The target was small ribosomal subunit protein bS16 from Natranaerobius thermophilus.

Target sequence: MAVRMRLKRMGAKKQPSYRIVVADVRAPRDGRFIEELGHYNPTTEPVTLEINEEKAKKWLQEGAKPSQKVRSLLTQAGVVEK

Starting minibinder sequence: SLEELRLRRLIERRVALAREIIEEQLPEFLEKPEMLEIFRSFIEKVENAKSKSDVERIVTELVSLVDKHGAHEFLADVDDIEDLIDQ

Computed backbone of the complex, before any changes:
């Protein structure tokens, strides 16, 4: 089973807010995910970025591939190195 | 050849999804016309890709451009385009 870490949109059309999730690569864009790792709201001041470090590291160790944006967020949160 | 058919499938899936995104989010694109140009350019580049690595480079460029422009509305959409490579 191929799994990805990706953003799932949860906010209103004009107020994008995101869950950071682990999902099967075959899942529909707005479909079910396996586990939630955190959330990211780029519209708040300061920007909201919350990641469960323990879960994120576990899934990385198990081979989950983060999207480019999620990798950037993991770096910002100090979960992974640059 | 089988390799050419796989490349054509990769191209077609990204183009179809990008067009769907434009249709579904047209009001957001009208508010940010530079994003509409970026997505249309992505479609043109992917349609002319000659290899899987070309498709991957073009997708990487799209993700980077959306992020650099602060186009927060489209972040999940570009994740969706990125994920198609593994299907």
């Amino acid at each position: 089973m191929a799994v990805r870490m990706r953003l799932k949109r949860m906010g209103a059309k004009k107020q994008p807010s995101y869950r950071i999730v682990v999902a099967d690569v075959r899942a529909p864009r707005d479909g079910r995910f396996i586990e939630e790792l955190g959330h990211y709201n780029p519209t708040t001041e300061p920007v909201t970025l919350e990641i469960n470090e323990e879960k994120a590291k576990k899934w990385l160790q198990e081979g989950a591939k983060p999207s480019q944006k999620v990798r950037s967020l993991l770096t910002q949160a100090g979960v992974v190195e640059k | 050849s089988l390799e050419e058919l796989r490349l054509r499938r990769l191209i077609e899936r990204r183009v179809a999804l990008a067009r769907e995104i434009i249709e579904e989010q047209l009001p957001e694109f009208l508010e940010k016309p530079e994003m509409l140009e970026i997505f249309r350019s992505f479609i043109e580049k992917v349609e002319n890709a000659k290899s899987k690595s070309d498709v991957e480079r073009i997708v990487t460029e799209l993700v980077s451009l959306v992020d650099k422009h602060g186009a927060h509305e489209f972040l999940a959409d570009v994740d969706d385009i990125e994920d198609l490579i593994d299907q």

All structures and changes in binding described here were computed rather than measured.

## Mutant 1

Glu28Gln, Asp79Ile and Asp86Val together left a far weaker predicted binder and were dropped. In binder helix 4, Asp79 had hydrogen-bonded to the target's Ser67 and Leu7 backbone, and Asp86 had paired with target Arg4; Glu28 in helix 1 only grazed target Lys13. The mutant could not be placed reliably, perhaps because those polar bonds were gone.

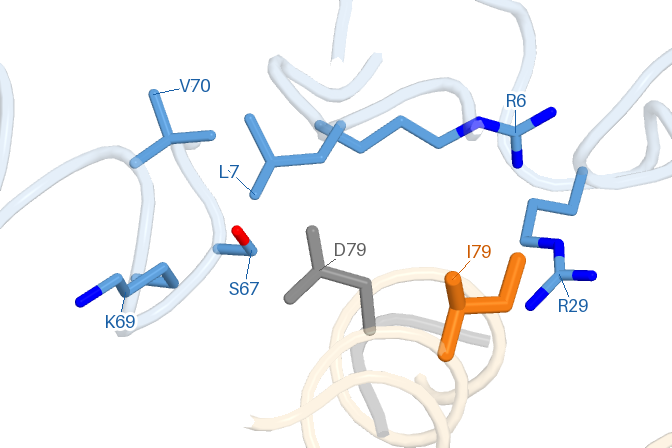
Asp79Ile, with the old side chain gray, the new one orange, and target Arg6, Leu7, Arg29, Ser67, Lys69 and Val70 blue. Throughout, dashed lines are the polar contacts of just the one model drawn; a bond that most other predictions lack is treated as absent in the text.

## Mutant 2

The complex bearing Glu31Lys was predicted to be far looser than the starting one, which was retained. Glu31 in binder helix 1 had only brushed target Lys14, yet the mutant had no dependable binding position. Repulsion between lysines may have contributed, though so faint a contact hardly explained the loss.

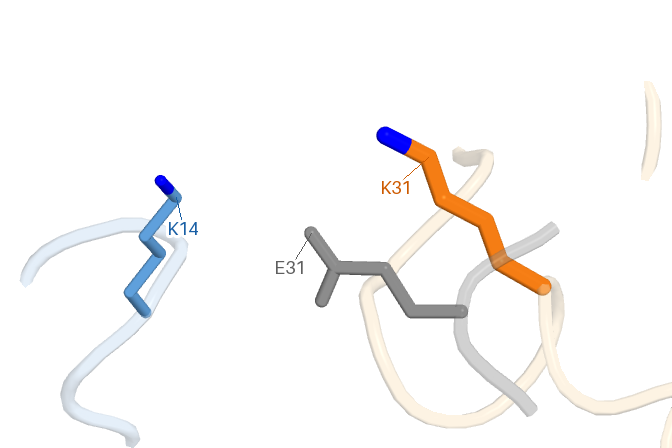
Glu31Lys, laid onto the earlier design's pose, beside target Lys14.

## Mutant 3

If tested, Arg14Val was expected to come out ahead of the start, and it became the best design so far. Neither side chain at this helix 1 position steadily touched the target, suggesting an indirect effect. Elsewhere, binder Ala76 gained a backbone hydrogen bond to target Arg6, Glu82 a salt bridge to target Arg4, and Asp83 contact with target Val25.

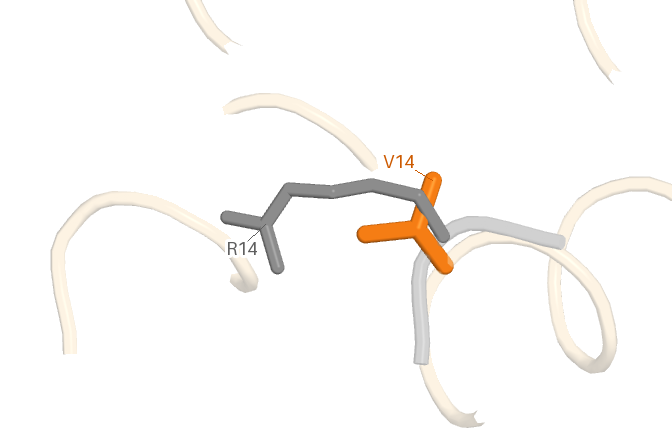
Arg14Val, with no target residue close enough to draw.

## Mutant 4

Asp80Phe left a much weaker predicted binder than the best design so far. The ring in helix 4 lay against target Arg6, Pro28 and Arg29, but the aspartate's salt bridge to Arg6 disappeared, as did the recently gained bonds from binder Ala76 and Glu82. This arginine-rich patch apparently suited negative charge better than hydrophobic bulk.

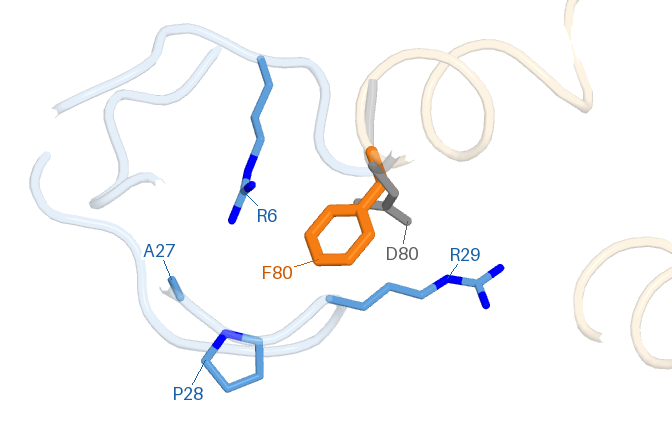
Asp80Phe with target Arg6, Ala27, Pro28 and Arg29.

## Mutant 5

With Ala76Val, the modelled complex was far looser than with the best design so far. Valine in helix 4 kept alanine's contacts with target Arg6 and Tyr18 and also reached target Leu7, Lys8 and Arg9. The added contact may have reflected crowding, and valine's branched side chain is also less suited to a helix.

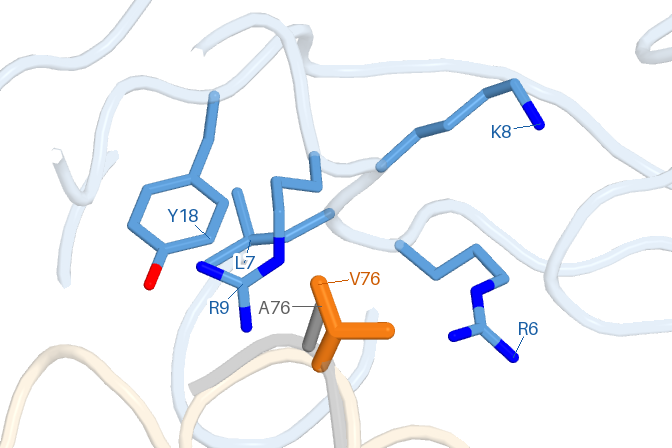
Ala76Val with target Arg6, Leu7, Lys8, Arg9 and Tyr18.

## Mutant 6

Leu30Lys, Ser64Ala and Asp83Thr were expected to test about level with the best design so far and were not kept. Binder positions 30 and 64 made no lasting target contact. Thr83 still touched target Val25 but lacked the aspartate's salt bridges to target Arg4 and Arg6. New contacts from binder Asp86 to target Arg4 and Lys65 may have compensated.

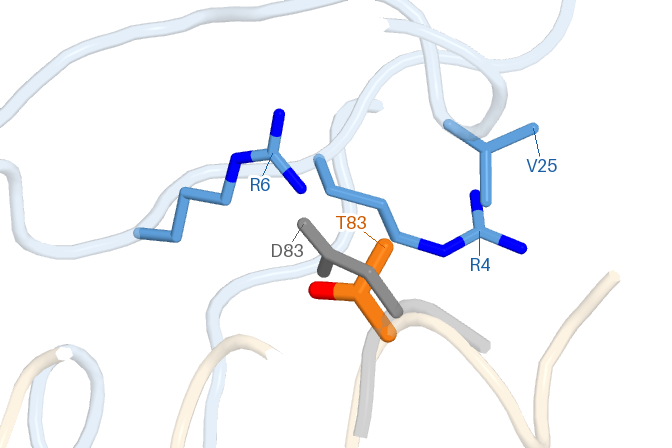
Asp83Thr with target Arg4, Arg6 and Val25.

## Mutant 7

Glu24Ser left predicted binding about equal to that of the best design so far and was not adopted. Helix 1 lost a salt bridge to target Arg29, while binder Glu28 met target Lys13 and binder Glu31 paired with target Lys14. The lost bridge seemed either dispensable or replaceable.

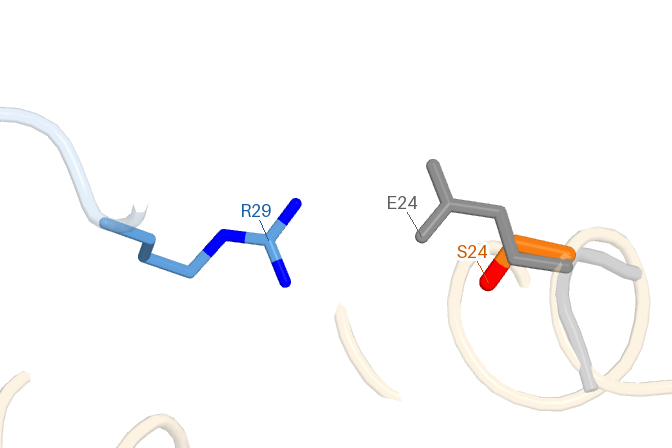
Glu24Ser beside target Arg29.

## Mutant 8

The complex carrying Leu17Arg, Glu24Ser and Leu75Tyr was computed to be looser than with the best design so far. Binder Leu17 had rested against target Arg29, where arginine now brought like charges together. Binder Tyr75 kept target Tyr18 and Lys69 but exchanged Leu7 for Tyr40. Since Glu24Ser alone had been neutral, the repulsion or the altered packing was the likelier cause.

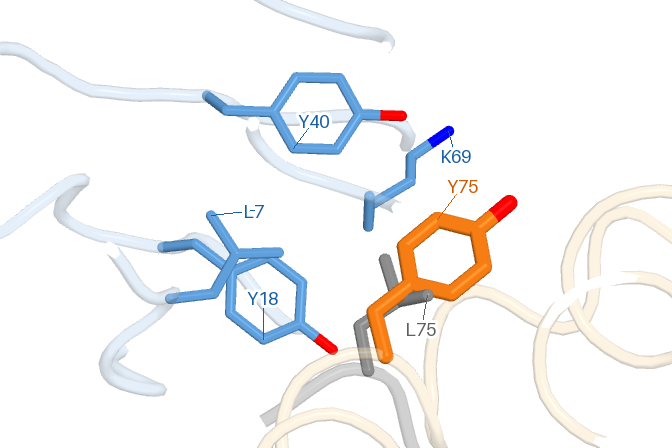
Leu75Tyr with target Leu7, Tyr18, Tyr40 and Lys69.

## Mutant 9

Asp83Pro was expected to fall far behind the best design so far. Proline touched target Arg4 and Val25 but could not form the salt bridges to target Arg4 and Arg6. The threonine mutant had lost those too without a net cost, so distortion of helix 4 by proline was the more plausible explanation.

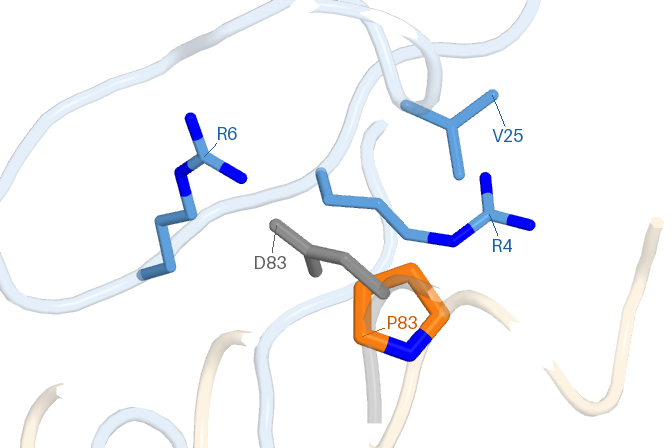
Asp83Pro with target Arg4, Arg6 and Val25.

## Mutant 10

Asp79Thr made predicted binding far weaker than for the best design so far, and no trustworthy arrangement of the complex emerged. The aspartate had sat against target Arg6 while hydrogen-bonding to the target's Ser67 and Leu7 backbone. Shorter and uncharged, threonine probably could not stand in for that carboxylate.

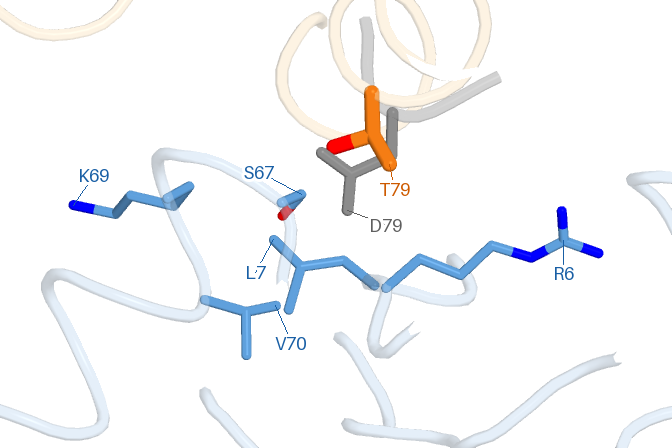
Asp79Thr with target Arg6, Leu7, Ser67, Lys69 and Val70.

## Mutant 11

With Gln25Arg, Val55Ile and His72Phe, the complex was predicted to be far tighter, and all three joined Arg14Val in the best design so far. Phe72 in helix 4 kept histidine's contact with target Pro42 and backbone hydrogen bond to target Tyr18, and added target Pro16. Binder Asp77 gained a salt bridge to target Arg9, although binder Arg25 put a like charge near that residue; Ile55 made no steady contact. Aromatic rings stack well against prolines, making Phe72 a plausible contributor, but the mutations were not tried separately.

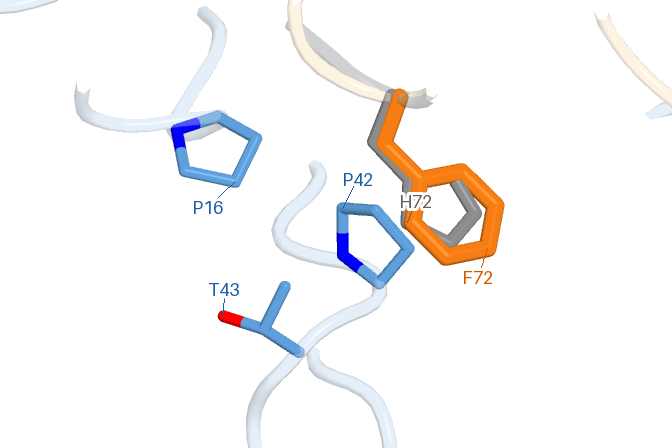
His72Phe with target Pro16, Pro42 and Thr43.

## Mutant 12

If tested, Phe72Ile was expected to trail the best design so far. Isoleucine still touched target Pro16 and Pro42 and kept the backbone bond to target Tyr18, so lost partners did not explain the decline. A flat ring may simply have fitted the prolines better.

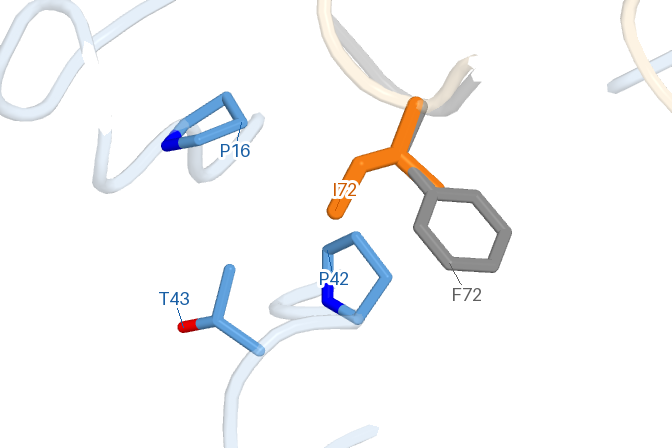
Phe72Ile with target Pro16, Pro42 and Thr43.

## Mutant 13

Glu24Asp, Glu31Tyr and Gln87Leu left a far weaker modelled binder than the best design so far. The helix 1 mutations removed salt bridges to target Arg29 and Lys14, though the tyrosine still leaned on Lys14. At the binder's C-terminus, residue 87 left target Val25 and Arg26 for a backbone hydrogen bond to target Lys65. Any of these shifts could have contributed.

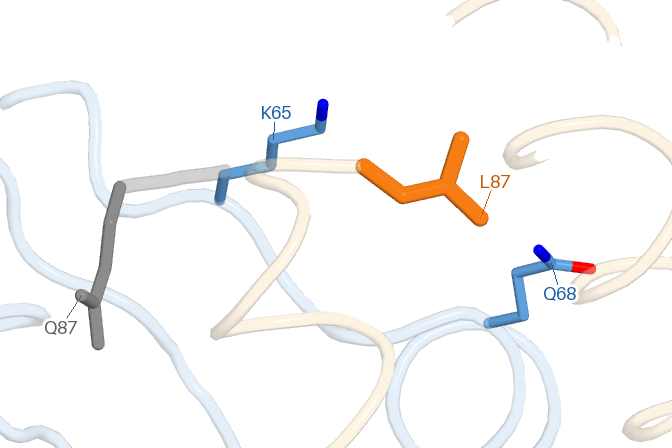
Gln87Leu, with the old binder laid onto the new pose, near target Lys65 and Gln68.

## Mutant 14

The Gln87Val complex was predicted to be much looser than with the best design so far. Valine still touched target Val25 but lost glutamine's hydrogen bond to that residue's backbone and its contact with target Arg26. Salt bridges from binder Glu82 and Asp83 to target Arg4, and from binder Asp77 to target Arg9, also went. Glutamine may have helped hold this end of the binder in place.

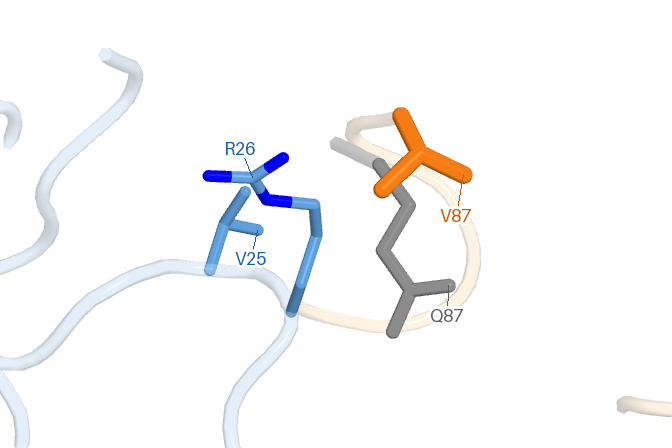
Gln87Val with target Val25 and Arg26.

## Mutant 15

Ala76Ile was expected to come out far behind the best design so far. Isoleucine reached target Lys8 and Arg9 but lost target Tyr18. Binder Leu17 and Glu20 parted from target Arg29, and binder Asp77 lost its bridge to target Arg9. As with valine, a larger, branched side chain seemed to fit poorly here.

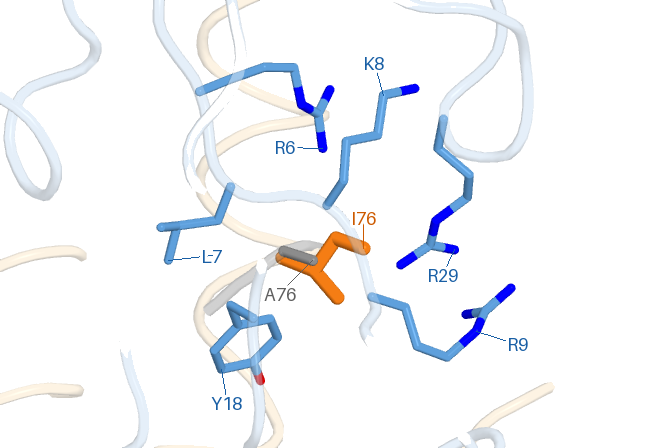
Ala76Ile with target Arg6, Leu7, Lys8, Arg9, Tyr18 and Arg29.

## Mutant 16

Glu28Asn left a weaker predicted binder than the best design so far. The helix 1 glutamate had lain against target Lys14, whereas asparagine found no regular partner. Both reach and negative charge may have mattered beside this lysine-bearing target loop.

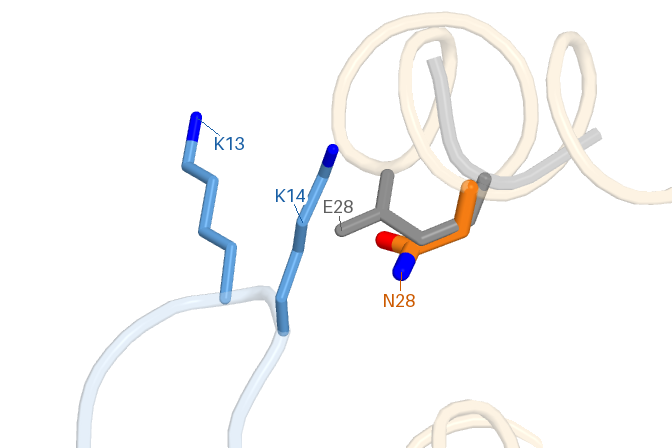
Glu28Asn with target Lys13 and Lys14.

## Mutant 17

With Glu24Pro, Glu28Asp and Asp83Ser, the computed complex was far looser than with the best design so far. Binder Asp28 paired with target Lys13, but position 24 lost its bridge to target Arg29, and Ser83 only skimmed target Arg6 and Val25. Losing salt bridges at 24 or 83 had been tolerated before, so proline within helix 1 was a suspect, though an unproven one.

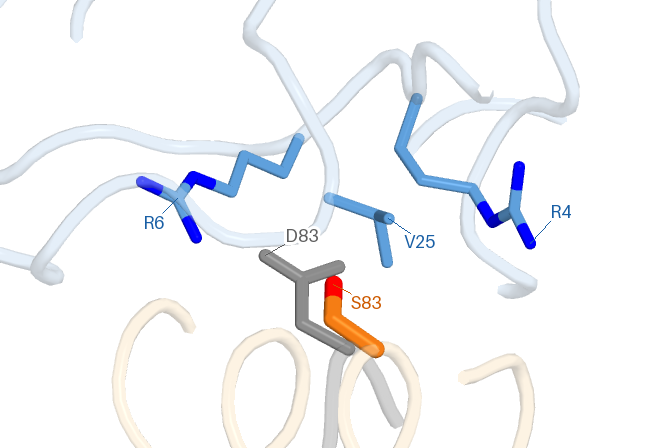
Asp83Ser with target Arg4, Arg6 and Val25.

## Mutant 18

Phe72Gln, Asp77Ser and Asp83Pro were expected to test far behind the best design so far, and the mutant's position on the target was uncertain. Together they removed the ring beside the target's prolines and the acids facing target Arg4, Arg6 and Arg9. Asp83Pro, already damaging alone in an earlier prediction, may have sufficed.

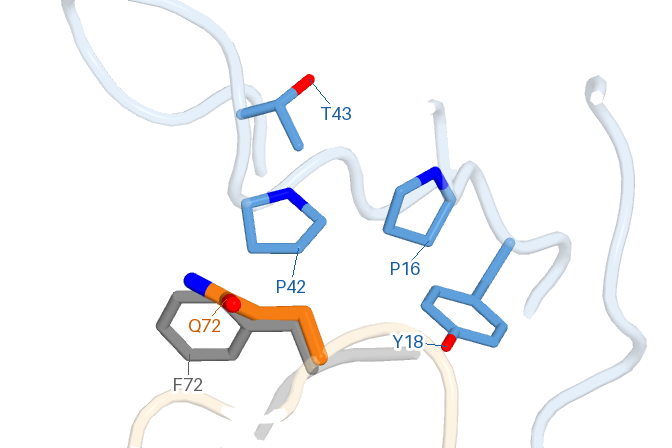
Phe72Gln with target Pro16, Tyr18, Pro42 and Thr43.

## The best design and what the predictions favored

The best design overall carried Arg14Val, Gln25Arg, Val55Ile and His72Phe and was predicted to bind far better than the start.

Final sequence: SLEELRLRRLIERVVALAREIIEERLPEFLEKPEMLEIFRSFIEKVENAKSKSDIERIVTELVSLVDKHGAFEFLADVDDIEDLIDQ

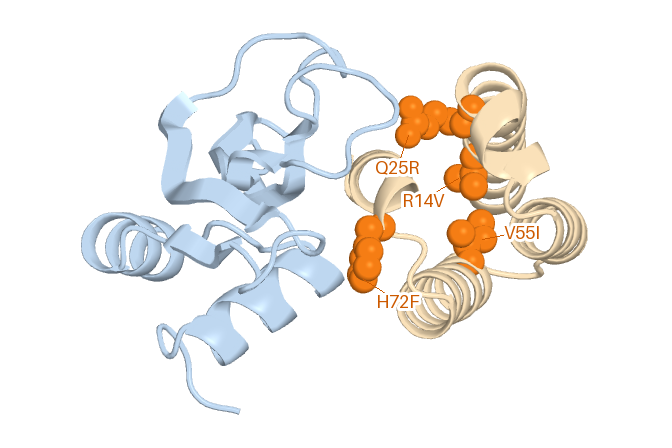
The whole final complex, with the target pale blue, the binder pale orange and side chains that differ from the start as orange spheres.

The predictions favored an acidic helix 4 laid along the target's basic surface. Support was clearest for binder Asp79, bonded to the target's Leu7 backbone and Ser67, and binder Asp80, beside target Arg6 and Arg29. Acids at binder positions 77, 82, 83 and 86 extended the charge pairing, although threonine at 83 was tolerated in one combination.

They also favored phenylalanine at 72 against target Pro16 and Pro42, a small alanine at 76, and a hydrogen-bonding glutamine at 87. Binder Leu17 and Leu75 supplied nonpolar contact but were never changed alone. In helix 1, glutamates at 28 and 31 suited target Lys14, while Glu24 could give way to serine.

The predictions disfavored proline within the binder's helices, branched bulk at 76, positive charge at 31, and hydrophobic replacements for the polar side chains at 79, 80 and 87, even where these touched more of the target.